# Nanobody contacts on an Enterobacteriaceae oxidoreductase

This site on an oxidoreductase from Enterobacteriaceae mixes aromatic and small nonpolar side chains with the polar backbone of a strand and nearby loops. A binder has to cover the greasy surface while replacing the hydrogen bonds that polar groups give up when water is displaced.

Target sequence: MIRFAVVGTNWITKQFVDAAHETGKYKLTAIYSRSLEQAQAFAKDYPVEHLFTSLDELAQSPDVDAVYIASPNSLHFPQTRCS

Starting nanobody: QVQLQESGGGLVAAGGSLRLSCAASGNTENILIKGWYRQAPGKERELVASINILGRSNYADSVKGRFTISRDNAKNTVYLAMASLKPEDTAVYYCAAASMYLYFKGGDDDYFAAYWGQGTQVTVSS

Predicted structure:
């Protein structure tokens, strides 16, 4: 079971999460948004253990194995993992 | 590796129609969603339509009722039927596909987040 976070909370994010859960391979455990309010709103439909407003904190989370990045413009997701 | 090849763009008069195609090849079994984005000159790339592996589709408000995304799983191809085209639909249209990016499991750089086609120009004359 691969635990994943979403980066972004738009309507394509919902479609991706639904598809990921349908496979039985992935579990949503975290949501990142620049806006905590948007992350909280998304979490009402997709409950998770963690909300992040910092990509660095998301990248260091021990509860996240993977991400889906919903933005069409390249966000620089930190490749630094917790050591 | 996933390769995406768009086709079907061109010049069309306002009110006209076009159908874009996106053929996917390579290792596509982990793709969870496909979609179409567009980028007009001087603007950011925007999501137009998407379809997931459940067959559920959604659309940007600016194209609802005019554009339809569909797929042919046997051909590994996604389509965008565009009707009632307007000059503001003028853009480069990109096919995109996404899988999970696995960066916490052993640091394997072969994990992939998104794949993009080369783009196809759609020009709508007034």
């Amino acid at each position: 079971m691969i635990r994943f976070a979403v980066v972004g909370t738009n309507w394509i994010t919902k479609q991706f999460v639904d598809a990921a859960h349908e496979t039985g391979k992935y579990k949503l455990t975290a949501i990142y948004s620049r806006s905590l309010e948007q992350a909280q709103a998304f979490a009402k439909d997709y409950p998770v253990e963690h909300l992040f407003t910092s990509l660095d904190e998301l990248a260091q989370s021990p509860d996240v194995d993977a991400v889906y990045i919903a933005s069409p413009n390249s966000l620089h997701f930190p490749q630094t993992r917790c050591s | 590796q996933v390769q995406l090849q768009e086709s079907g763009g061109g010049l069309v008069a306002a009110g006209g129609s076009l159908r874009l195609s996106c053929a996917a090849s390579g290792n596509t079994e982990n793709i969870l969603i496909k979609g179409w984005y567009r980028q007009a000159p001087g603007k950011e790339r925007e999501l137009v339509a998407s379809i997931n592996i459940l067959g559920r589709s959604n659309y940007a408000d600016s194209v609802k009722g005019r554009f339809t995304i569909s797929r042919d799983n046997a051909k590994n191809t996604v389509y965008l039927a565009m009707a009632s085209l307007k000059p503001e639909d003028t853009a480069v249209y990109y096919c995109a596909a996404a899988s999970m990016y696995l960066y916490f499991k052993g640091g394997d750089d072969d994990y992939f987040a998104a794949y993009w086609g080369q783009g196809t120009q759609v020009t709508v004359s007034s």

All structures and effects on binding here are computational judgments from a model of the interface, not measurements. Numbering is sequential along each chain, with no antibody scheme. Mutations are always in the nanobody, and each variant is built from and compared with the parent, the best design so far.

## The helical face and the strand

L32A and L54Q alter leucines that rest on target Phe16 and Ala20, and on target Asp18 and Glu22, respectively. Under this pair, predicted binding is far worse. No reliable pose emerges. Lost nonpolar coverage may be responsible, though the mutations cannot be separated.

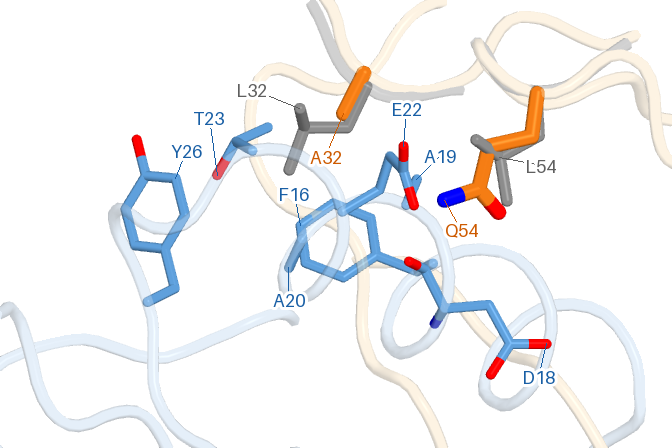
L32A and L54Q on the parent's pose, with old side chains gray, new ones orange, and target residues, including Phe16, Ala20 and Glu22, blue. Throughout, dashed lines are the polar contacts of just the one model drawn; the text counts only contacts that most of the models share.

S50N, N52G, A98T and L102F come together. Binder Ser50 and Asn52 hydrogen-bond to target Gln15, while Ala98 meets target Tyr68 and Leu102 target Ile2. Against the parent, the variant loses heavily on predicted affinity. Its placement is uncertain, perhaps because the bonding around Gln15 is disturbed.

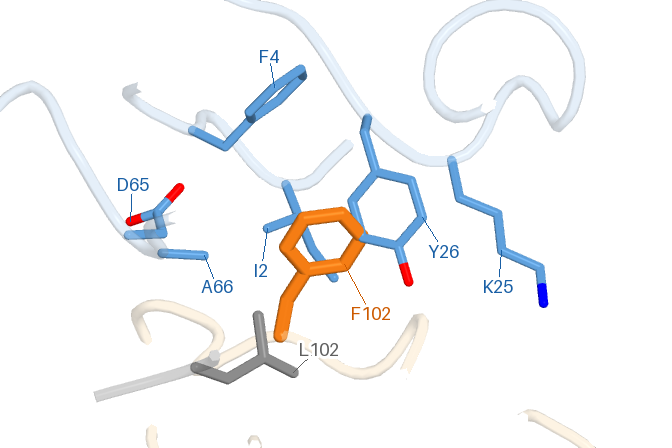
L102F on the parent's pose, near target Ile2, Phe4 and Ala66.

L32I, I53D, S99R and Y101H alter the leucine on target Phe16, the isoleucine on target Ala19, a marginal serine, and a tyrosine bonded to target Val67 and Gln79. For this binder, the set is predicted to hinder binding severely. The model finds no convincing arrangement, and new charges beside nonpolar surface are one possible cause.

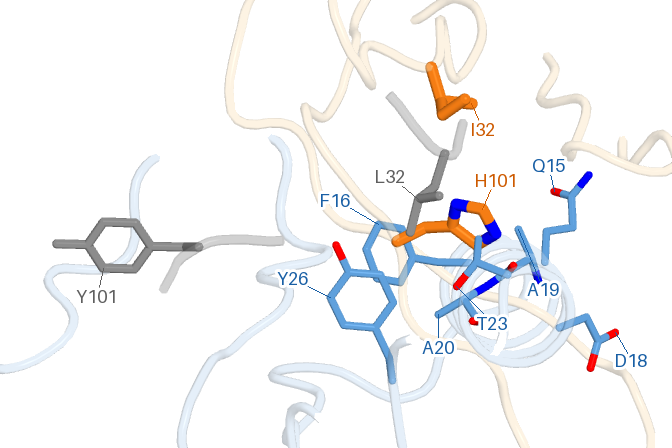
Y101H and L32I on the parent's pose, with target Phe16, Ala20 and Tyr26.

S57T changes a serine grazing target Gln15, and Y101V replaces the tyrosine whose backbone pairs with target Val67. Together they push predicted binding sharply downward. No dependable pose results. Valine retains the backbone groups, so the tyrosine side chain may matter too.

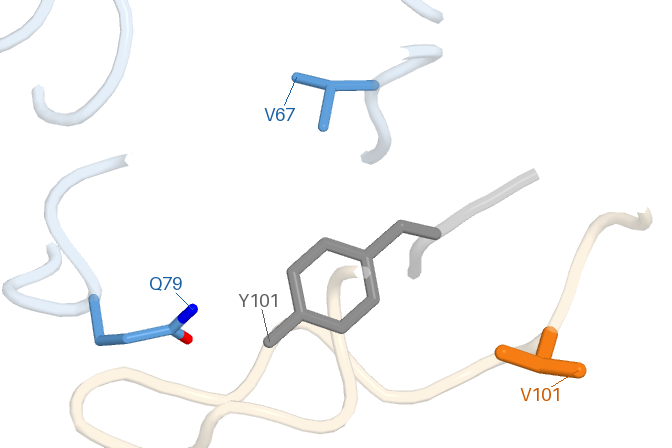
Y101V on the parent's pose, beside target Val67 and Gln79.

L32E and N58P replace residues lying against target Phe16 and Ala20, and target Trp11, respectively. Following these mutations, computed binding is greatly reduced. The complex is unresolved. Burying a carboxylate is costly and proline restricts the backbone, so either could contribute.

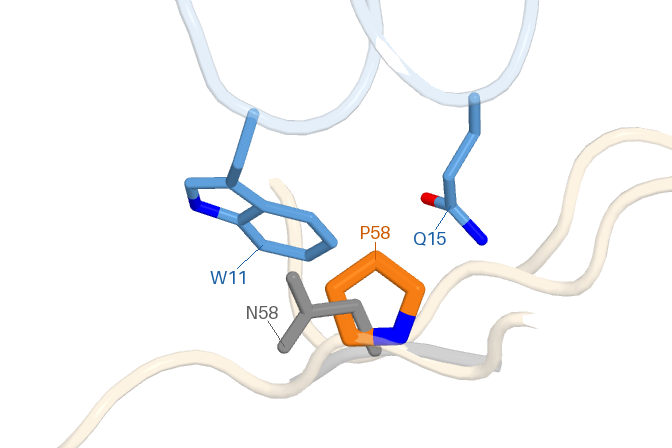
N58P on the parent's pose, near target Trp11 and Gln15.

## CDR3 and the CDR2 contact patch

N52S shortens a residue bonded to the backbone of target Gln15, and Y103K replaces a ring lying on target Ala66, Val67, Phe77 and Arg81. Predicted binding under this pair is badly impaired. Without a trustworthy pose, the loss cannot be traced to either site.

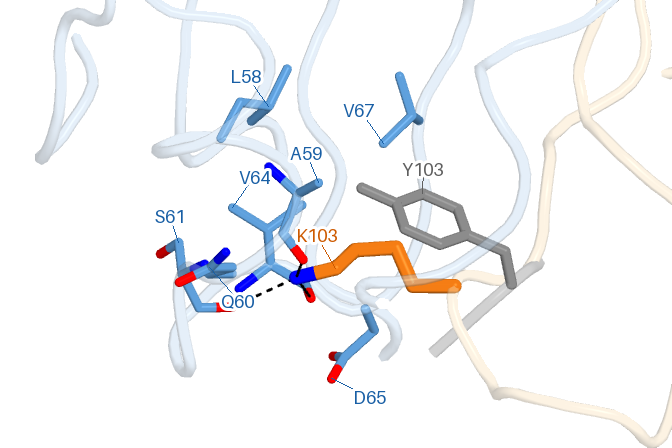
Y103K with target Ala59, Ser61, Val64 and Asp65.

Y103K next accompanies Y59H, G106L and A113S. Binder Tyr59 only brushes target Trp11, and Gly106 and Ala113 have no stable partners. Under these mutations, predicted binding is better, and the variant becomes the parent.

Binder Lys103 now hydrogen-bonds to the backbones of target Ala59, Ser61 and Val64, and its own backbone pairs with target Asp65. An ammonium group on a flexible chain suits such a cluster of carbonyls. Binder Leu106 covers target Val67 and Phe77, plausibly replacing the departed ring, and Ser113 bonds to the backbone of target Ile69. Binder His59 stays marginal, and Tyr101 stops packing against target Val67. No mutation earns sole credit, but Y103K is evidently tolerated here, which casts suspicion on N52S in the previous variant.

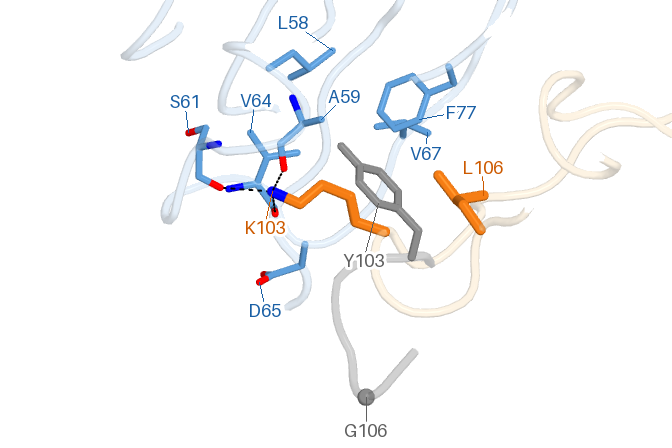
Y103K and G106L with target Ala59, Ser61, Val64, Val67 and Phe77.

N52K, L106M, D108L and Y111W alter the asparagine bonded to target Gln15, the new leucine, and residues skimming target His76 and Ile69, respectively. The variant loses to the parent by a wide margin on computed affinity. The pose shifts: binder Trp111 gains target Ala59, Val67 and Ile69, but Lys52 lacks the hydrogen bond, and Met106 and Leu108 find no steady partner. The added aromatic packing apparently cannot compensate.

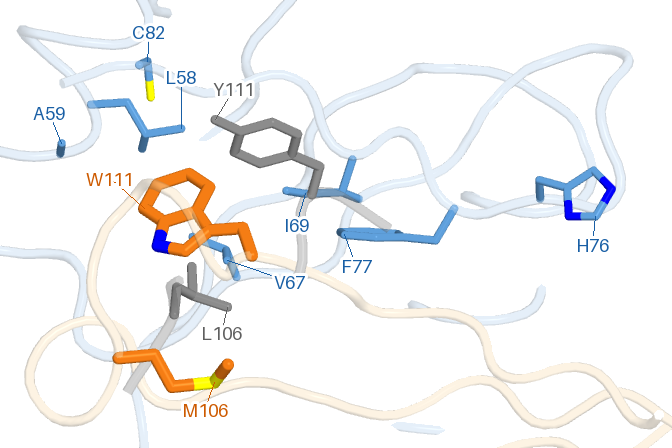
Y111W and L106M with target Ala59, Val67, Ile69 and Phe77.

I53G and L54G remove side chains that together cover target Asp18, Ala19 and Glu22. For this binder, the pair strongly hinders modelled binding. Neither glycine holds a contact, and binder Asn52 loses its bond to target Gln15. The larger residues probably both cover the helix and steady CDR2.

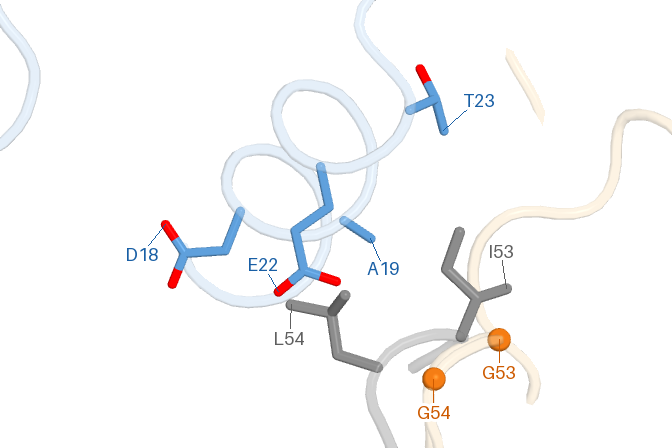
L54G and I53G beside target Asp18, Ala19 and Glu22.

L32G, Y101F, K103R and F104L affect packing against target Phe16, the residue paired with target Val67, the lysine's bonds, and a faint contact with target Thr80. These mutations drive expected binding far downward. No credible pose remains to explain why, although glycine leaves no side chain to cover Phe16.

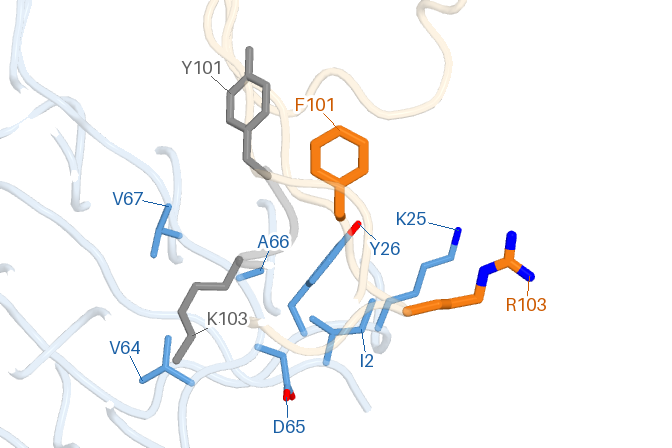
K103R and Y101F on the parent's pose, near target Val64, Asp65 and Val67.

## The margins of CDR3

F104V and Y111R replace rings that only graze the target, at Thr80 and at Ile69 and Leu75, respectively. Following the pair, predicted binding is essentially unaltered, and the parent stays. Binder Val104 has no lasting contact and Arg111 just reaches target Pro78, suggesting that neither position bears much load.

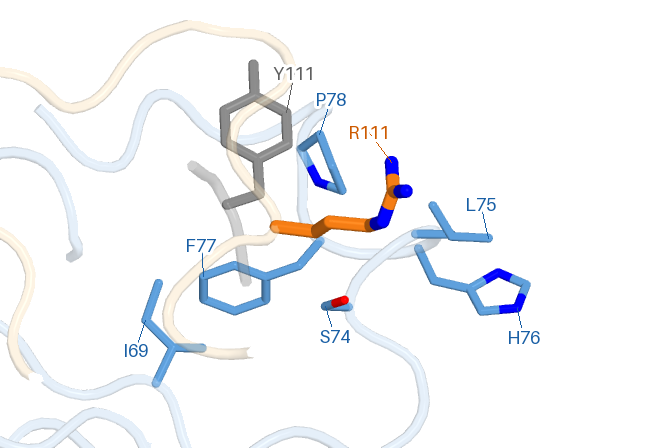
Y111R near target Ile69, Leu75 and Pro78.

L102P replaces a leucine now lightly touching target Ile2, Asp65 and Ala66, and D109P an aspartate with no steady partner. Predicted binding under these mutations is improved, and both are carried forward. Binder Pro102 remains marginal and Pro109 unengaged, while Tyr101 again packs against target Val67. Direct contacts explain little, but the prolines may stiffen CDR3 in a useful shape.

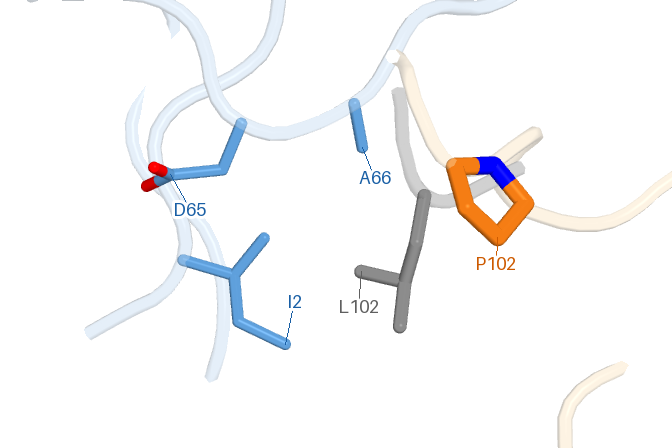
L102P beside target Ile2, Asp65 and Ala66.

## The aromatic patch and neighboring backbone

L32I changes the leucine on target Phe16 and Ala20, and H59M the histidine brushing target Trp11. Under this pair, modelled binding is worse. Binder Ile32 adds target Tyr26, but the pose moves and binder Ile33 leaves target Ile12, Gln15 and Phe16. Branching nearer the backbone may seat CDR1 less well, though H59M could contribute.

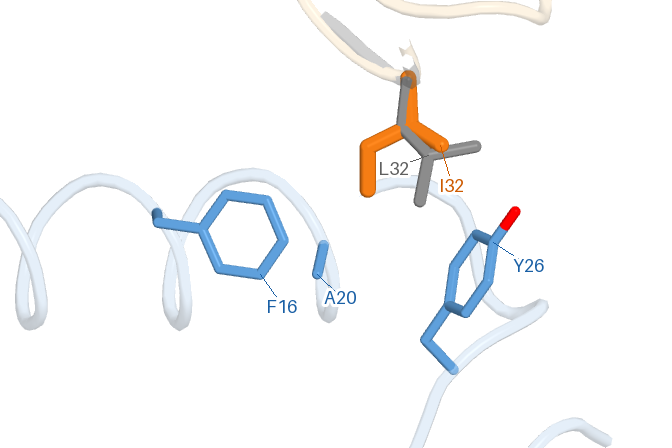
L32I with target Phe16, Ala20 and Tyr26, the parent overlaid on the variant's pose.

S50A, S57E, M100E and L106I alter two serines by target Gln15, the methionine among target Phe4, Phe16, Tyr26 and Ala66, and the leucine on target Phe77. Against the parent, this variant loses badly on predicted affinity. In a shifted pose, binder Glu100 forms a salt bridge with target Lys25 and a hydrogen bond to target Tyr26, but leaves the phenylalanines. Binder Ile106 disengages, and Tyr101 loses its pairing with target Val67. The new polar bonds seem a poor trade for nonpolar burial.

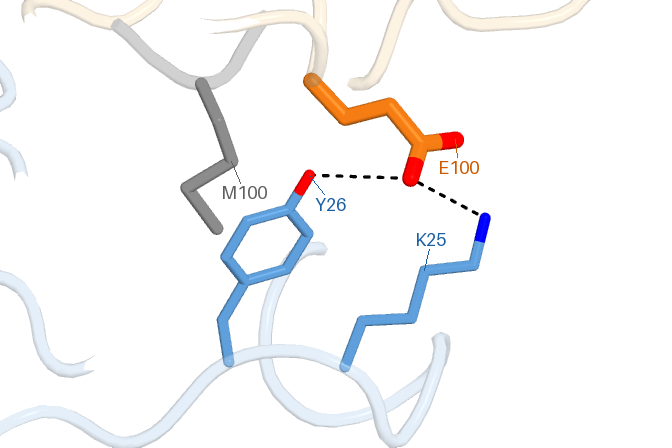
M100E with target Lys25 and Tyr26, the parent overlaid on the variant's pose.

N30L, S57G, A98N and K103R change marginal residues near target Lys25 and Gln15, the alanine on target Tyr68, and the backbone-binding lysine. The combination is expected to hinder binding greatly. It cannot be placed with confidence. Arginine's broad, flat tip may fit the carbonyls poorly, but neither variant carrying it isolates that effect.

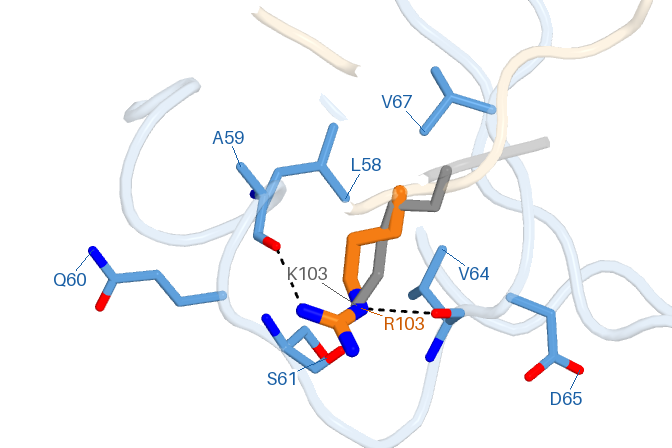
K103R with target Ala59, Ser61, Val64 and Asp65.

N30P, I53M, N58G and K103E alter the residue skimming target Lys25, those on target Ala19 and Trp11, and the same lysine. Together they send computed binding steeply downward. The pose shifts, and although binder Met53 adds target Thr23, Pro30 and Gly58 make only glancing contact and Glu103 holds none. A carboxylate cannot donate hydrogen bonds to carbonyls, which likely contributes.

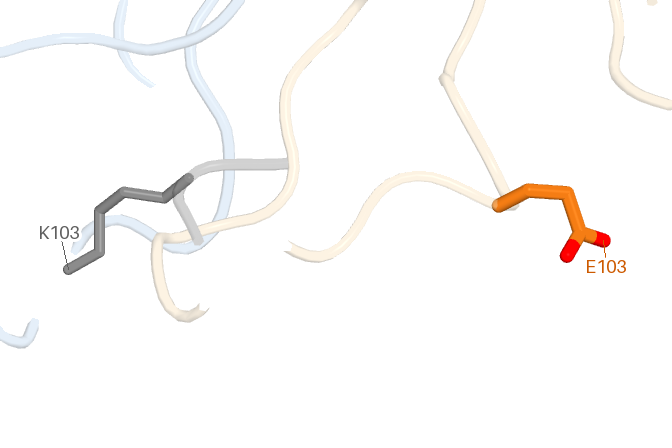
K103E, with the parent overlaid on the variant's pose.

N30D, I33V, N52S and M100L change that marginal asparagine, the isoleucine on target Ile12, Gln15 and Phe16, the asparagine bonded to target Gln15, and the methionine in the aromatic patch. Following these mutations, predicted binding is reduced. Binder Leu100 keeps the methionine's partners and adds target Val67 and Tyr68, but Val33 loses target Gln15 and Ser52 no longer bonds to it. A looser hold on the helix is a plausible reason.

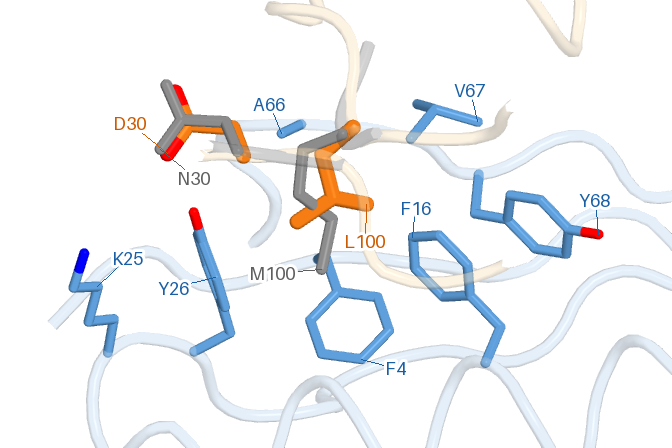
M100L and N30D with target Phe4, Phe16, Tyr26 and Tyr68.

L32F, I33V, R56S and S57R alter the CDR1 pair on target Phe16 and two residues beside target Gln15. Modelled binding under this set is impaired. Yet binder Phe32 adds target Ala19, Thr23 and Tyr26, Val33 keeps its partners, Ser56 retains the backbone bond to target Gln15, and Arg57 stays marginal. The contacts do not explain the loss.

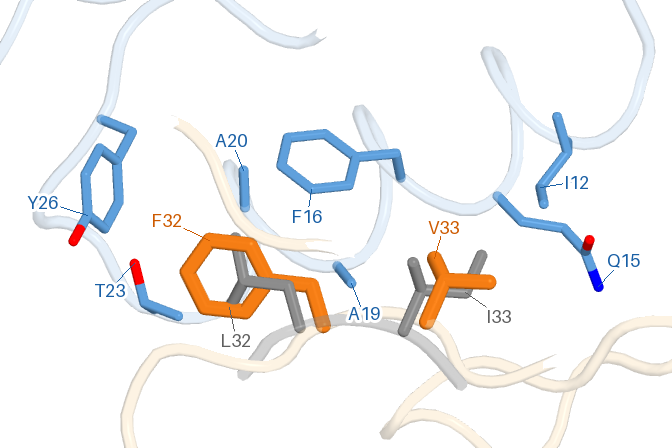
L32F and I33V with target Ile12, Phe16, Ala20 and Tyr26.

## The whole interface

The best design carries Y59H, L102P, Y103K, G106L, D109P and A113S. It is predicted to bind better than the starting nanobody, with moderate confidence in the modelled interface.

Final sequence: QVQLQESGGGLVAAGGSLRLSCAASGNTENILIKGWYRQAPGKERELVASINILGRSNHADSVKGRFTISRDNAKNTVYLAMASLKPEDTAVYYCAAASMYPKFKLGDPDYFSAYWGQGTQVTVSS

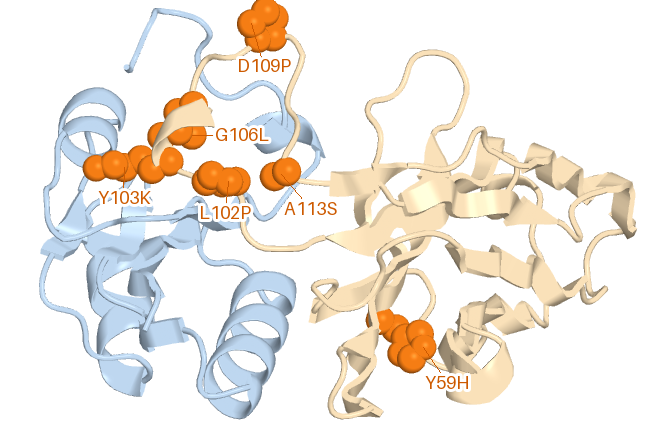
The final complex, with the target pale blue, the binder pale orange, and side chains that differ from the start as orange spheres.

On the helix and aromatic patch, the predictions favor aliphatic side chains: binder Leu32, Ile33 and Met100 around target Phe16, and binder Ile53 and Leu54 over target Ala19. Between these, binder Ser50, Asn52 and the backbone of Arg56 supply hydrogen bonds to target Gln15.

Along the strand and loops, they favor binder Tyr101 paired with target Val67, a lysine at 103 donating to the carbonyls of target Ala59, Ser61 and Val64, and a leucine at 106 on target Phe77. Prolines at binder positions 102 and 109 are favored as a pair, while 104 and 111 tolerate some change.

Because every variant combines mutations, rules for single positions remain inferences. Within that limit, the predictions argue against acidic residues at binder positions 32, 100 and 103, glycines at 53 and 54, replacing Asn52, and gaining extra packing at the expense of hydrogen bonds to the target's backbone.